# Mutating a nanobody against a RES domain-containing protein

The target is a RES domain-containing protein from Alphaproteobacteria, possibly a single domain of it: MMPPSRKPRDNDLIDALEASEKIIYDGRVWRVLRAGRDSLAGSRPQGRWDDGSFDVLYTAREADGALAEIYFHLMRGQPVFPSRMEFTLAEISLNLKRALKLADLAALDSLGVDTGNYGRAHFARRLTEYTRTQEIAETAHFLDFDGLIVPNARWDCDNVVIFTGRVGPEAISTIAEQSPVDWEAWKQRANFP

The starting binder is a nanobody, numbered sequentially along its chain: QVQLVESGGGLVQAGGSLRLSCAASGFTLSGFAVGWYRQAPGKEREFVAAINDYYDKTYYADSVKGRFTISRDNAKNTVYLQMNSLKPEDTAVYYCAVKDPYDSPDSKDADYWGQGTQVTVSS

Computed backbone of the complex, before any changes:
């Protein structure tokens, strides 16, 4: 038998995730996306929790959490937000039947995530963090979890990363959309310095 | 006004090289993933290369991998596409675009497009 052409998975990680309790998530999530895009379409952005090998949908358990993640992502090093780039805030109904909950920094640390500056690490340290978080997400997907519940890096809430290939059409639907997002009004309400 | 302006296109012999530039004005590129796309006459626009907004990871279409290199210079607010070993099938209008943070690197969709620059590779 020829050896596989890709990296072997971390067996200790597999064992840790197999030992983890599977939970049900039945509730609402929020997502910020470009106006005119399908709010339920999965993608492979190779962000914190996907390595590009499967489709994901990044959401937050609170609207402000979804807004904060996009705002800080786009505003780092940006003095001006382009006015012609419009965003939609989508409210989504979600039922995950087999989610993996890693909802605090201790859980992430126990799996080898560098949690010292979660979401705020310097560019080079962000690569190191993302290597491990992407490995965790791929392993969870391999083990048939349908999503992750993880800390939001910018707001005091959870994110829900949906493995869209594991979720049937009756388990996810758009409840409402608000477009366009008024970033200046939100920034003032959120009381940024 | 917000603009992306491509430059560096032209006519080149097969096997030659060109460097395309994508300069932004009216906003700063450093927070955005940027992609290069191309469209030949009568064909749909296709993905060529992308550079992400987190740690400058690069992505390439299979047809250009090993020949093309995307890079970013945030001090100049510019993204480049170095095209080597050019082939007649690389002939197209090349566009740069700013990508949504949640777009796949190779997605055909992007948020904001430049006007394009023509590249013609003669045999």
């Amino acid at each position: 038998m020829m050896p596989p052409s890709r990296k072997p998975r971390d067996n200790d990680l597999i064992d840790a995730l197999e030992a983890s309790e599977k939970i049900i998530y039945d509730g609402r999530v929020w997502r910020v996306l470009r106006a005119g895009r399908d709010s339920l379409a999965g993608s492979r952005p190779q962000g914190r929790w996907d390595d590009g090998s499967f489709d994901v949908l990044y959401t937050a358990r609170e609207a402000d959490g979804a807004l904060a993640e996009i705002y800080f992502h786009l505003m780092r090093g940006q003095p001006v937000f382009p006015s012609r780039m419009e965003f939609t805030l989508a409210e989504i109904s979600l039922n995950l039947k087999r989610a993996l909950k890693l909802a605090d920094l201790a859980a992430l640390d126990s799996l080898g995530v560098d949690t010292g500056n979660y979401g705020r690490a310097h560019f080079a340290r962000r690569l190191t963090e993302y290597t491990r978080t992407q490995e965790i997400a791929e392993t969870a997907h391999f083990l048939d979890f349908d999503g992750l519940i993880v800390p939001n890096a910018r707001w005091d809430c959870d994110n829900v990363v949906i493995f869209t290939g594991r979720v049937g059409p009756e388990a996810i639907s758009t409840i409402a959309e608000q477009s366009p997002v008024d970033w200046e009004a939100w920034k003032q309400r959120a009381n940024f310095p | 006004q917000v603009q992306l302006v491509e430059s560096g296109g032209g006519l080149v012999q097969a096997g030659g090289s060109l460097r395309l530039s994508c300069a932004a004005s009216g906003f700063t590129l450093s927070g955005f993933a940027v992609g290069w796309y191309r469209q030949a006459p009568g064909k749909e626009r296709e993905f060529v290369a992308a550079i992400n907004d987190y740690y400058d990871k690069t992505y390439y279409a299979d047809s250009v991998k090993g020949r093309f290199t995307i890079s970013r210079d945030n001090a100049k607010n510019t993204v480049y596409l170095q095209m080597n070993s050019l082939k007649p099938e690389d002939t197209a209008v090349y566009y740069c675009a700013v990508k949504d943070p949640y777009d796949s690197p190779d997605s055909k969709d992007a948020d904001y497009w430049g006007q394009g620059t023509q590249v013609t590779v003669s045999s």

All structures and binding effects here are computed, not measured.

Round 1. What does isoleucine in place of the binder's Asp111, in CDR3, do to binding? Prediction: it greatly enhances binding. The aspartate forms salt bridges with the target's Arg34 and Arg37. Isoleucine gives these up but stays against Arg34 and reaches Met85, suggesting that this spot rewards nonpolar contact more than charge pairing. This design becomes the running best.

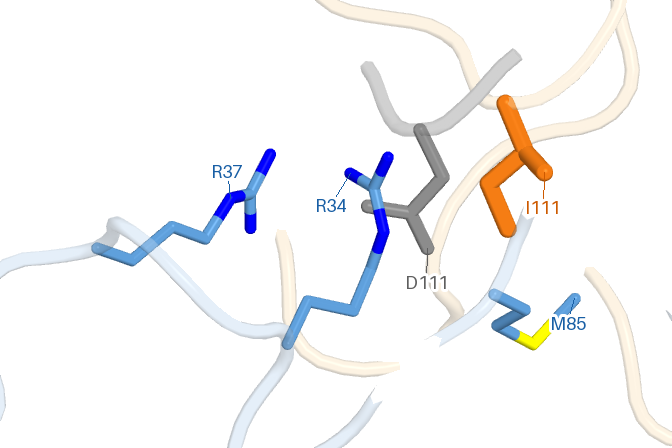
Isoleucine in place of Asp111 near Arg34, Arg37 and Met85, with the old side chain gray, the new one orange and target residues blue. The close-ups each come from a single predicted structure, whose polar contacts are dashed; the text goes by what most predictions agree on, which may be fewer bonds.

Round 2. How does phenylalanine in place of Tyr55, in CDR2, affect binding strength? Prediction: it decreases. The ring still lies against the target's Leu127 and Tyr130, but loses contact with Arg126 and, lacking a hydroxyl, the hydrogen bond to Gln134. That bond probably helps anchor the loop, and Tyr55 stays.

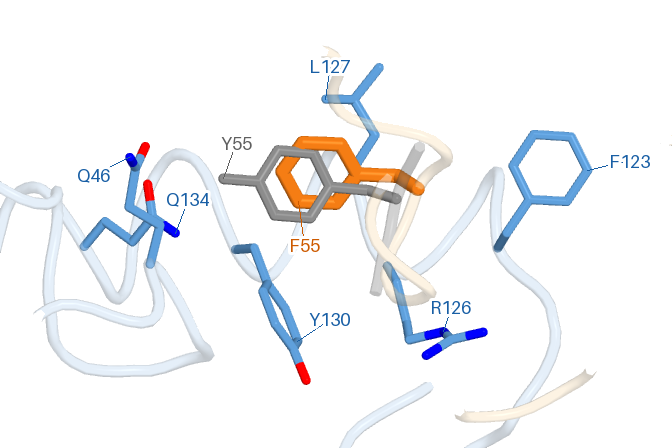
Phenylalanine in place of Tyr55, with the target's Arg126, Leu127, Tyr130 and Gln134.

Round 3. Would tyrosines in place of CDR1's Ser30 and Gly31, plus methionine in place of Tyr55, help or hurt? Prediction: hurt, badly. Both new tyrosines meet the target's Phe123, but position 31 loses its backbone hydrogen bond to His73. Of Tyr55's partners, methionine keeps only Leu127. Either loss could contribute, and all three mutations are dropped.

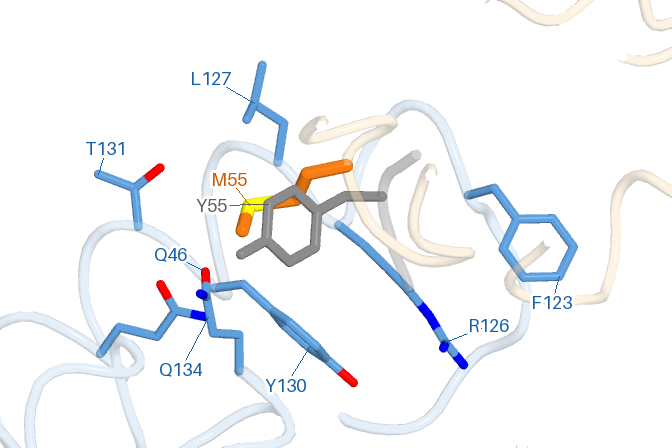
Methionine in place of Tyr55, with the target's Leu127, Tyr130 and Gln134.

Round 4. What do tyrosine in place of CDR2's Asn52 and threonine in place of Ile111 do to binding? Prediction: they severely impair it. Tyr52, like the asparagine, only grazes the target. Threonine hydrogen-bonds to the target's Arg34 but lets go of Met85. This fits a nonpolar preference at 111, though Tyr52 may share the blame. Neither is kept.

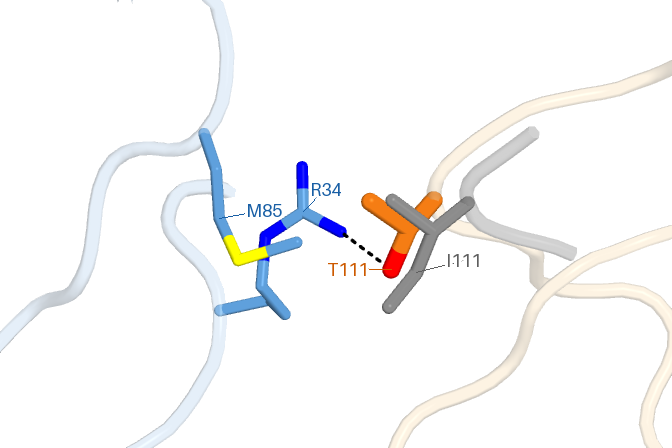
Threonine in place of Ile111, with the target's Arg34 and Met85.

Round 5. How does binding strength respond to leucine in place of CDR1's Phe27, with tryptophan in place of Asp100 and arginine in place of Ser104 in CDR3? Prediction: it falls sharply. Position 27 moves from the target's Met85 to Pro82, and Trp100 trades a salt bridge with Arg37 for contact with Met85. Arg104 loses serine's hydrogen bond to the Arg44 backbone and finds no lasting partner, perhaps repelled by the target's arginines. The set is discarded.

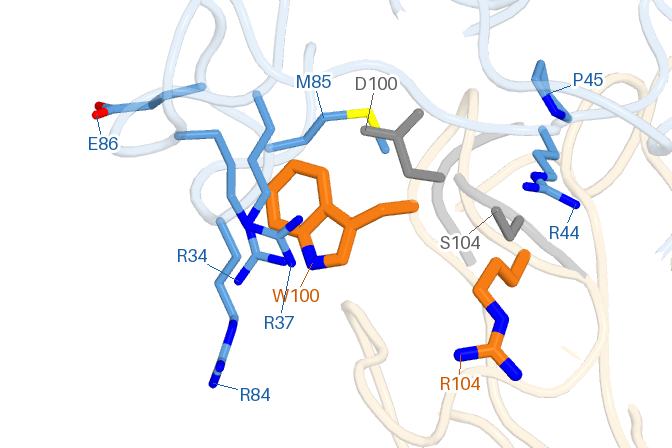
Tryptophan in place of Asp100 and arginine in place of Ser104, with the target's Arg34, Arg37, Arg44 and Met85.

Round 6. Would tryptophan in place of CDR2's Tyr54 and aspartate in place of Ser104 help or hurt? Prediction: help. Tryptophan keeps tyrosine's contacts with the target's Gln46, Gly47 and Tyr130 and its backbone hydrogen bond to Arg126, while trading His73 for Pro45. Aspartate preserves the bond to the Arg44 backbone and also touches Ser43. The broader ring may fit this surface better, but the two effects cannot be separated. Both enter the running best.

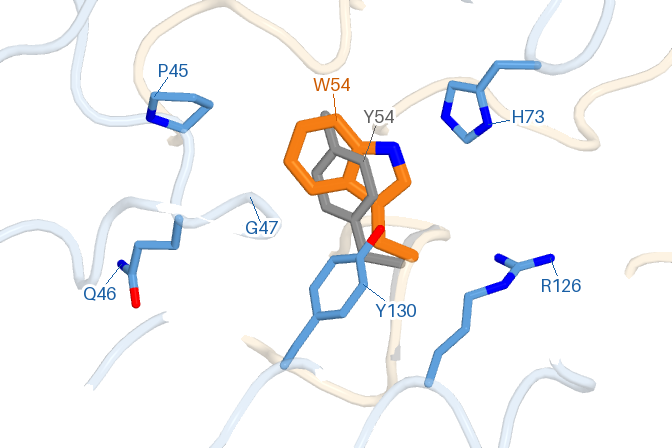
Tryptophan in place of Tyr54, with the target's Pro45, Gln46, Gly47, His73, Arg126 and Tyr130.

Round 7. What do asparagine in place of Ser30, valine in place of CDR2's Tyr59 and serine in place of Asp104 do to binding? Prediction: they enhance it. Asn30 only brushes the target's His73, Leu74 and Gln78, and Val59 has less contact with Gln46 than tyrosine did. The restored serine still bonds to the Arg44 backbone. These contacts do not explain the gain, but all three mutations carry forward.

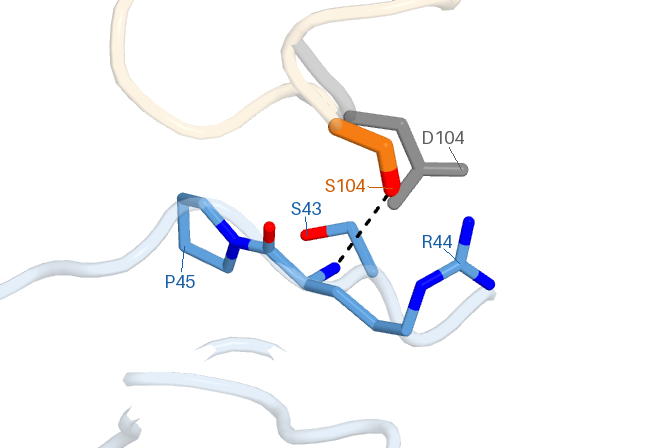
Serine in place of Asp104, with the target's Ser43, Arg44 and Pro45.

Round 8. How do isoleucine in place of CDR3's Pro101 and tryptophan in place of Ser104 affect binding strength? Prediction: it drops steeply. In the running best, proline rests on the target's Leu74 and serine bonds to the Arg44 backbone. The variant cannot be placed reliably, so its contacts are unknown. Losing proline's rigidity or adding bulk at 104 might disrupt the loop. Both are rejected.

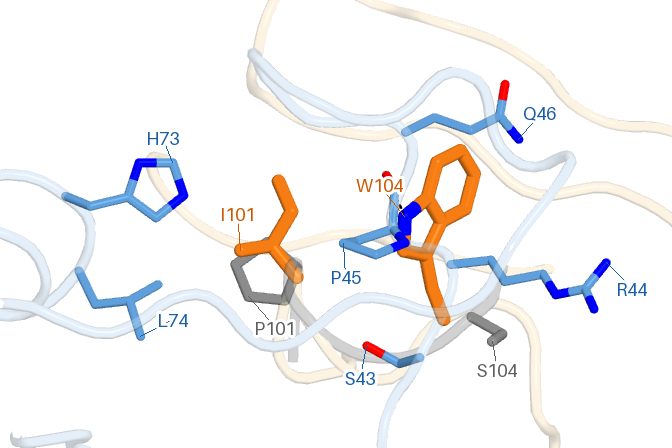
Isoleucine in place of Pro101 and tryptophan in place of Ser104, with the target's Ser43, Arg44, His73 and Leu74.

Round 9. Would leucine in place of Asp53, in CDR2, help or hurt? Prediction: hurt, and by a lot. Aspartate only skims the target's Phe123 and Arg126, and leucine makes no consistent contact. Next door, however, the binder's Trp54 slips off Pro45 and Gln46. Asp53 may therefore work indirectly, by shaping the loop, and it stays.

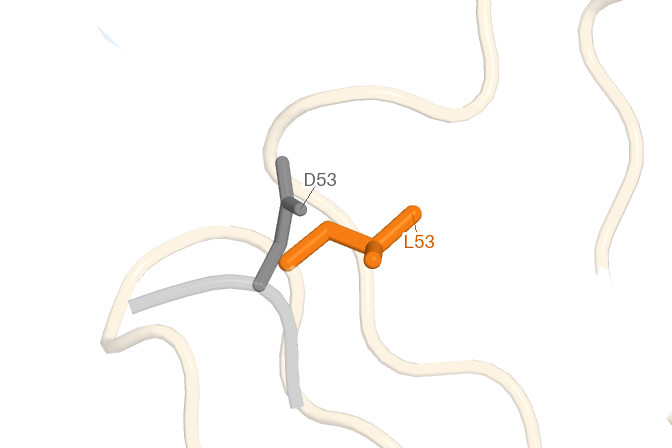
Leucine in place of Asp53, with no target residue near enough to draw.

Round 10. What does glutamate in place of Asp100 do to binding? Prediction: it impairs binding. Aspartate lies against the target's Arg34, and the longer glutamate adds salt bridges to Arg34 and Arg37. Meanwhile, the binder's Asp109 loses its own bridge to Arg34, so the two acids may be competing for one partner. Asp100 remains.

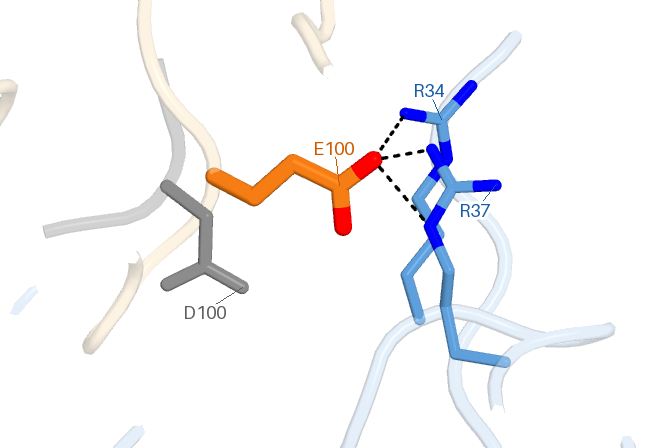
Glutamate in place of Asp100, with the target's Arg34 and Arg37.

Round 11. How does binding strength change with tyrosine in place of Phe27, serine in place of CDR1's Thr28 and arginine in place of CDR3's Tyr112? Prediction: it decreases. Position 27 stays peripheral, while Ser28 keeps the backbone hydrogen bond to the target's Gln78 but loses the side-chain one. Tyr112 lies across Pro82, Arg84 and Met85, whereas arginine sets a positive charge beside Arg84. Repulsion is one plausible cause. None is kept.

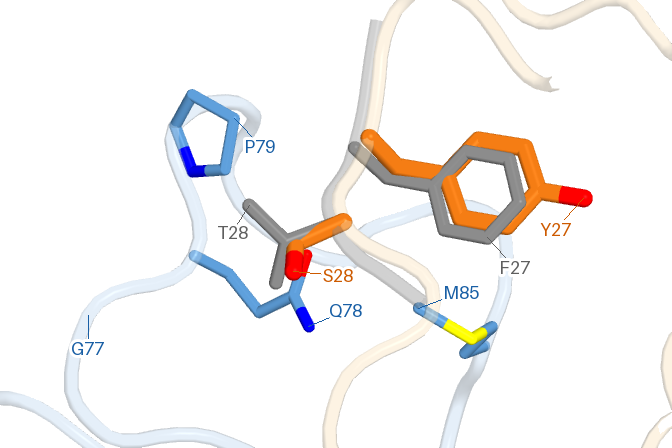
Tyrosine in place of Phe27 and serine in place of Thr28, with the target's Gly77, Gln78 and Pro79.

Round 12. Would arginines in place of Tyr55 and Ser104, plus alanine in place of CDR2's Asp56, help or hurt? Prediction: hurt, severely. Tyr55 normally hydrogen-bonds to the target's Gln134 and the Gln46 backbone, Asp56 touches Phe123, and Ser104 holds the Arg44 backbone. No trustworthy pose emerges for the variant, though added positive charge seems ill suited to this arginine-rich surface. The running best stands.

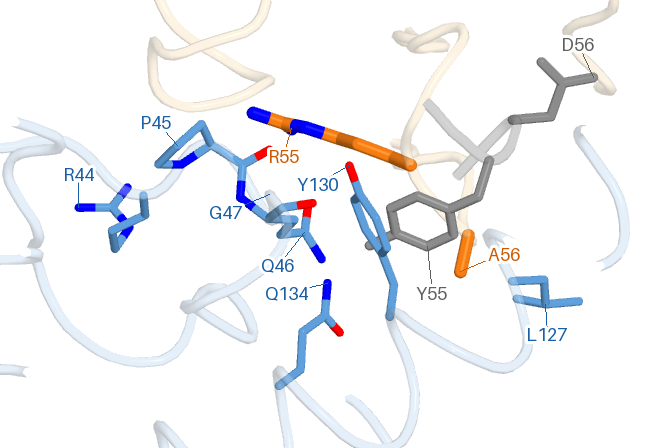
Arginine in place of Tyr55 and alanine in place of Asp56, laid onto the earlier design's pose near the target's Gln46, Leu127, Tyr130 and Gln134.

Round 13. What do leucine in place of Phe27 and valine in place of Ile111 do to binding? Prediction: they impair it. Position 27 goes from grazing the target's Gln78 and Pro79 to resting on Pro82. Valine still meets Arg34 and Met85, though with less nonpolar surface. The binder also loses Thr28's side-chain bond to Gln78 and Asp109's bridge to Arg34. Either mutation could be responsible, and both are dropped.

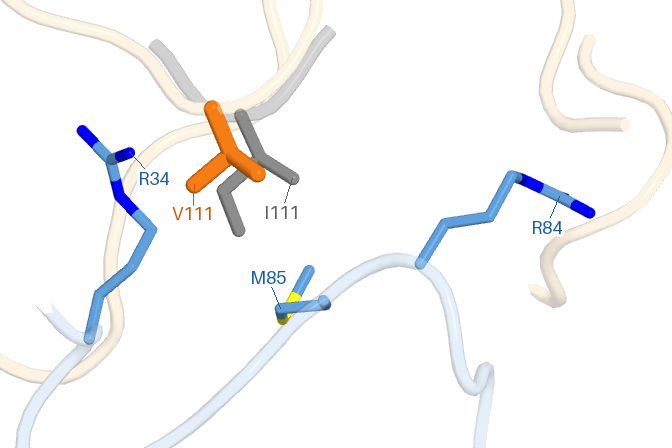
Valine in place of Ile111, with the target's Arg34, Arg84 and Met85.

Round 14. How does valine in place of Ser104 affect binding strength? Prediction: it decreases greatly. Valine touches the target's Arg44 but cannot hydrogen-bond to its backbone, and the binder's Tyr102 loses contact with the target's Tyr58. New salt bridges to Arg37 do not compensate. This lone mutation suggests that 104 needs a small polar side chain, so serine stays.

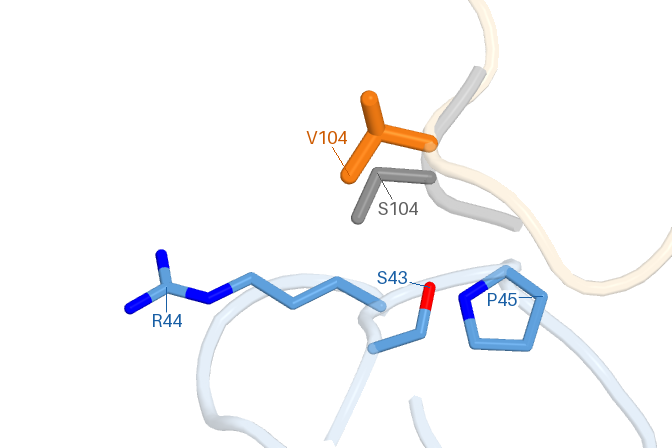
Valine in place of Ser104, with the target's Ser43, Arg44 and Pro45.

Round 15. Would glutamate in place of Gly31, methionine in place of CDR1's Phe32 and glutamine in place of Tyr112 help or hurt? Prediction: neither, really. Glu31 exchanges a backbone bond to the target's His73 for salt bridges with Arg76 and Arg126. Met32 keeps Leu74 but loses Met85, and Gln112 only brushes the patch tyrosine covered. Gains and losses may cancel, and the running best is unchanged.

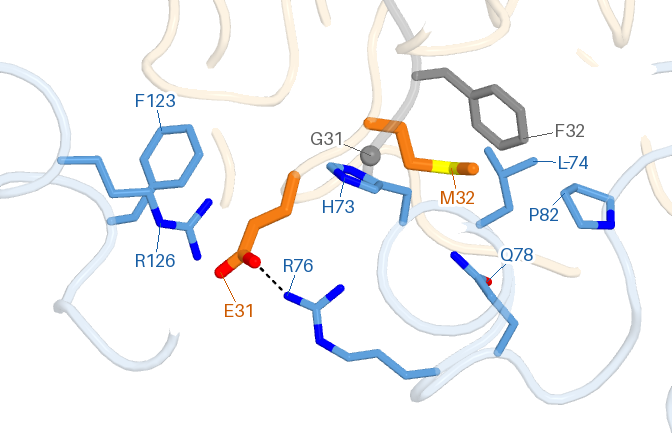
Glutamate in place of Gly31 and methionine in place of Phe32, with the target's His73, Leu74, Arg76 and Arg126.

The best design overall comes from round 7 and carries Asn30, Trp54, Val59 and Ile111. It has a confidently modelled interface and is predicted to bind far better than the start: QVQLVESGGGLVQAGGSLRLSCAASGFTLNGFAVGWYRQAPGKEREFVAAINDWYDKTVYADSVKGRFTISRDNAKNTVYLQMNSLKPEDTAVYYCAVKDPYDSPDSKDAIYWGQGTQVTVSS

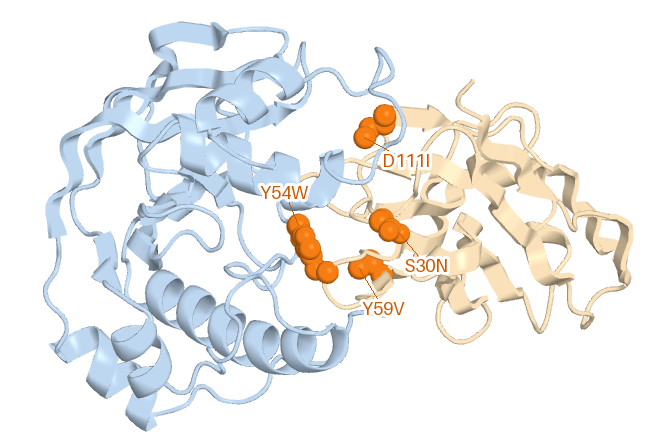
The final complex, with the target pale blue, the binder pale orange and side chains that differ from the start as orange spheres.

So what does this target want? In CDR3, the predictions favor nonpolar isoleucine at 111, against the target's Arg34 and Met85, and a small polar residue at 104 to bond with the Arg44 backbone. In CDR2, they favor Asp53, a large aromatic at 54 spanning the target's Pro45 to Gly47 and Tyr130, and tyrosine at 55, whose hydroxyl reaches Gln134. The binder's Thr28, Phe32, Pro101, Tyr102, Asp109 and Tyr112 also carry the modelled interface, though none is tested alone.

The predictions argue against bulky or nonpolar residues at 104, leucine at 53 and a longer acid at 100. Less directly, they discourage new arginines near the target's own. Extra salt bridges to Arg34 or Arg37 are no guarantee of a predicted gain, especially when an existing hydrogen bond or nonpolar contact is lost along the way.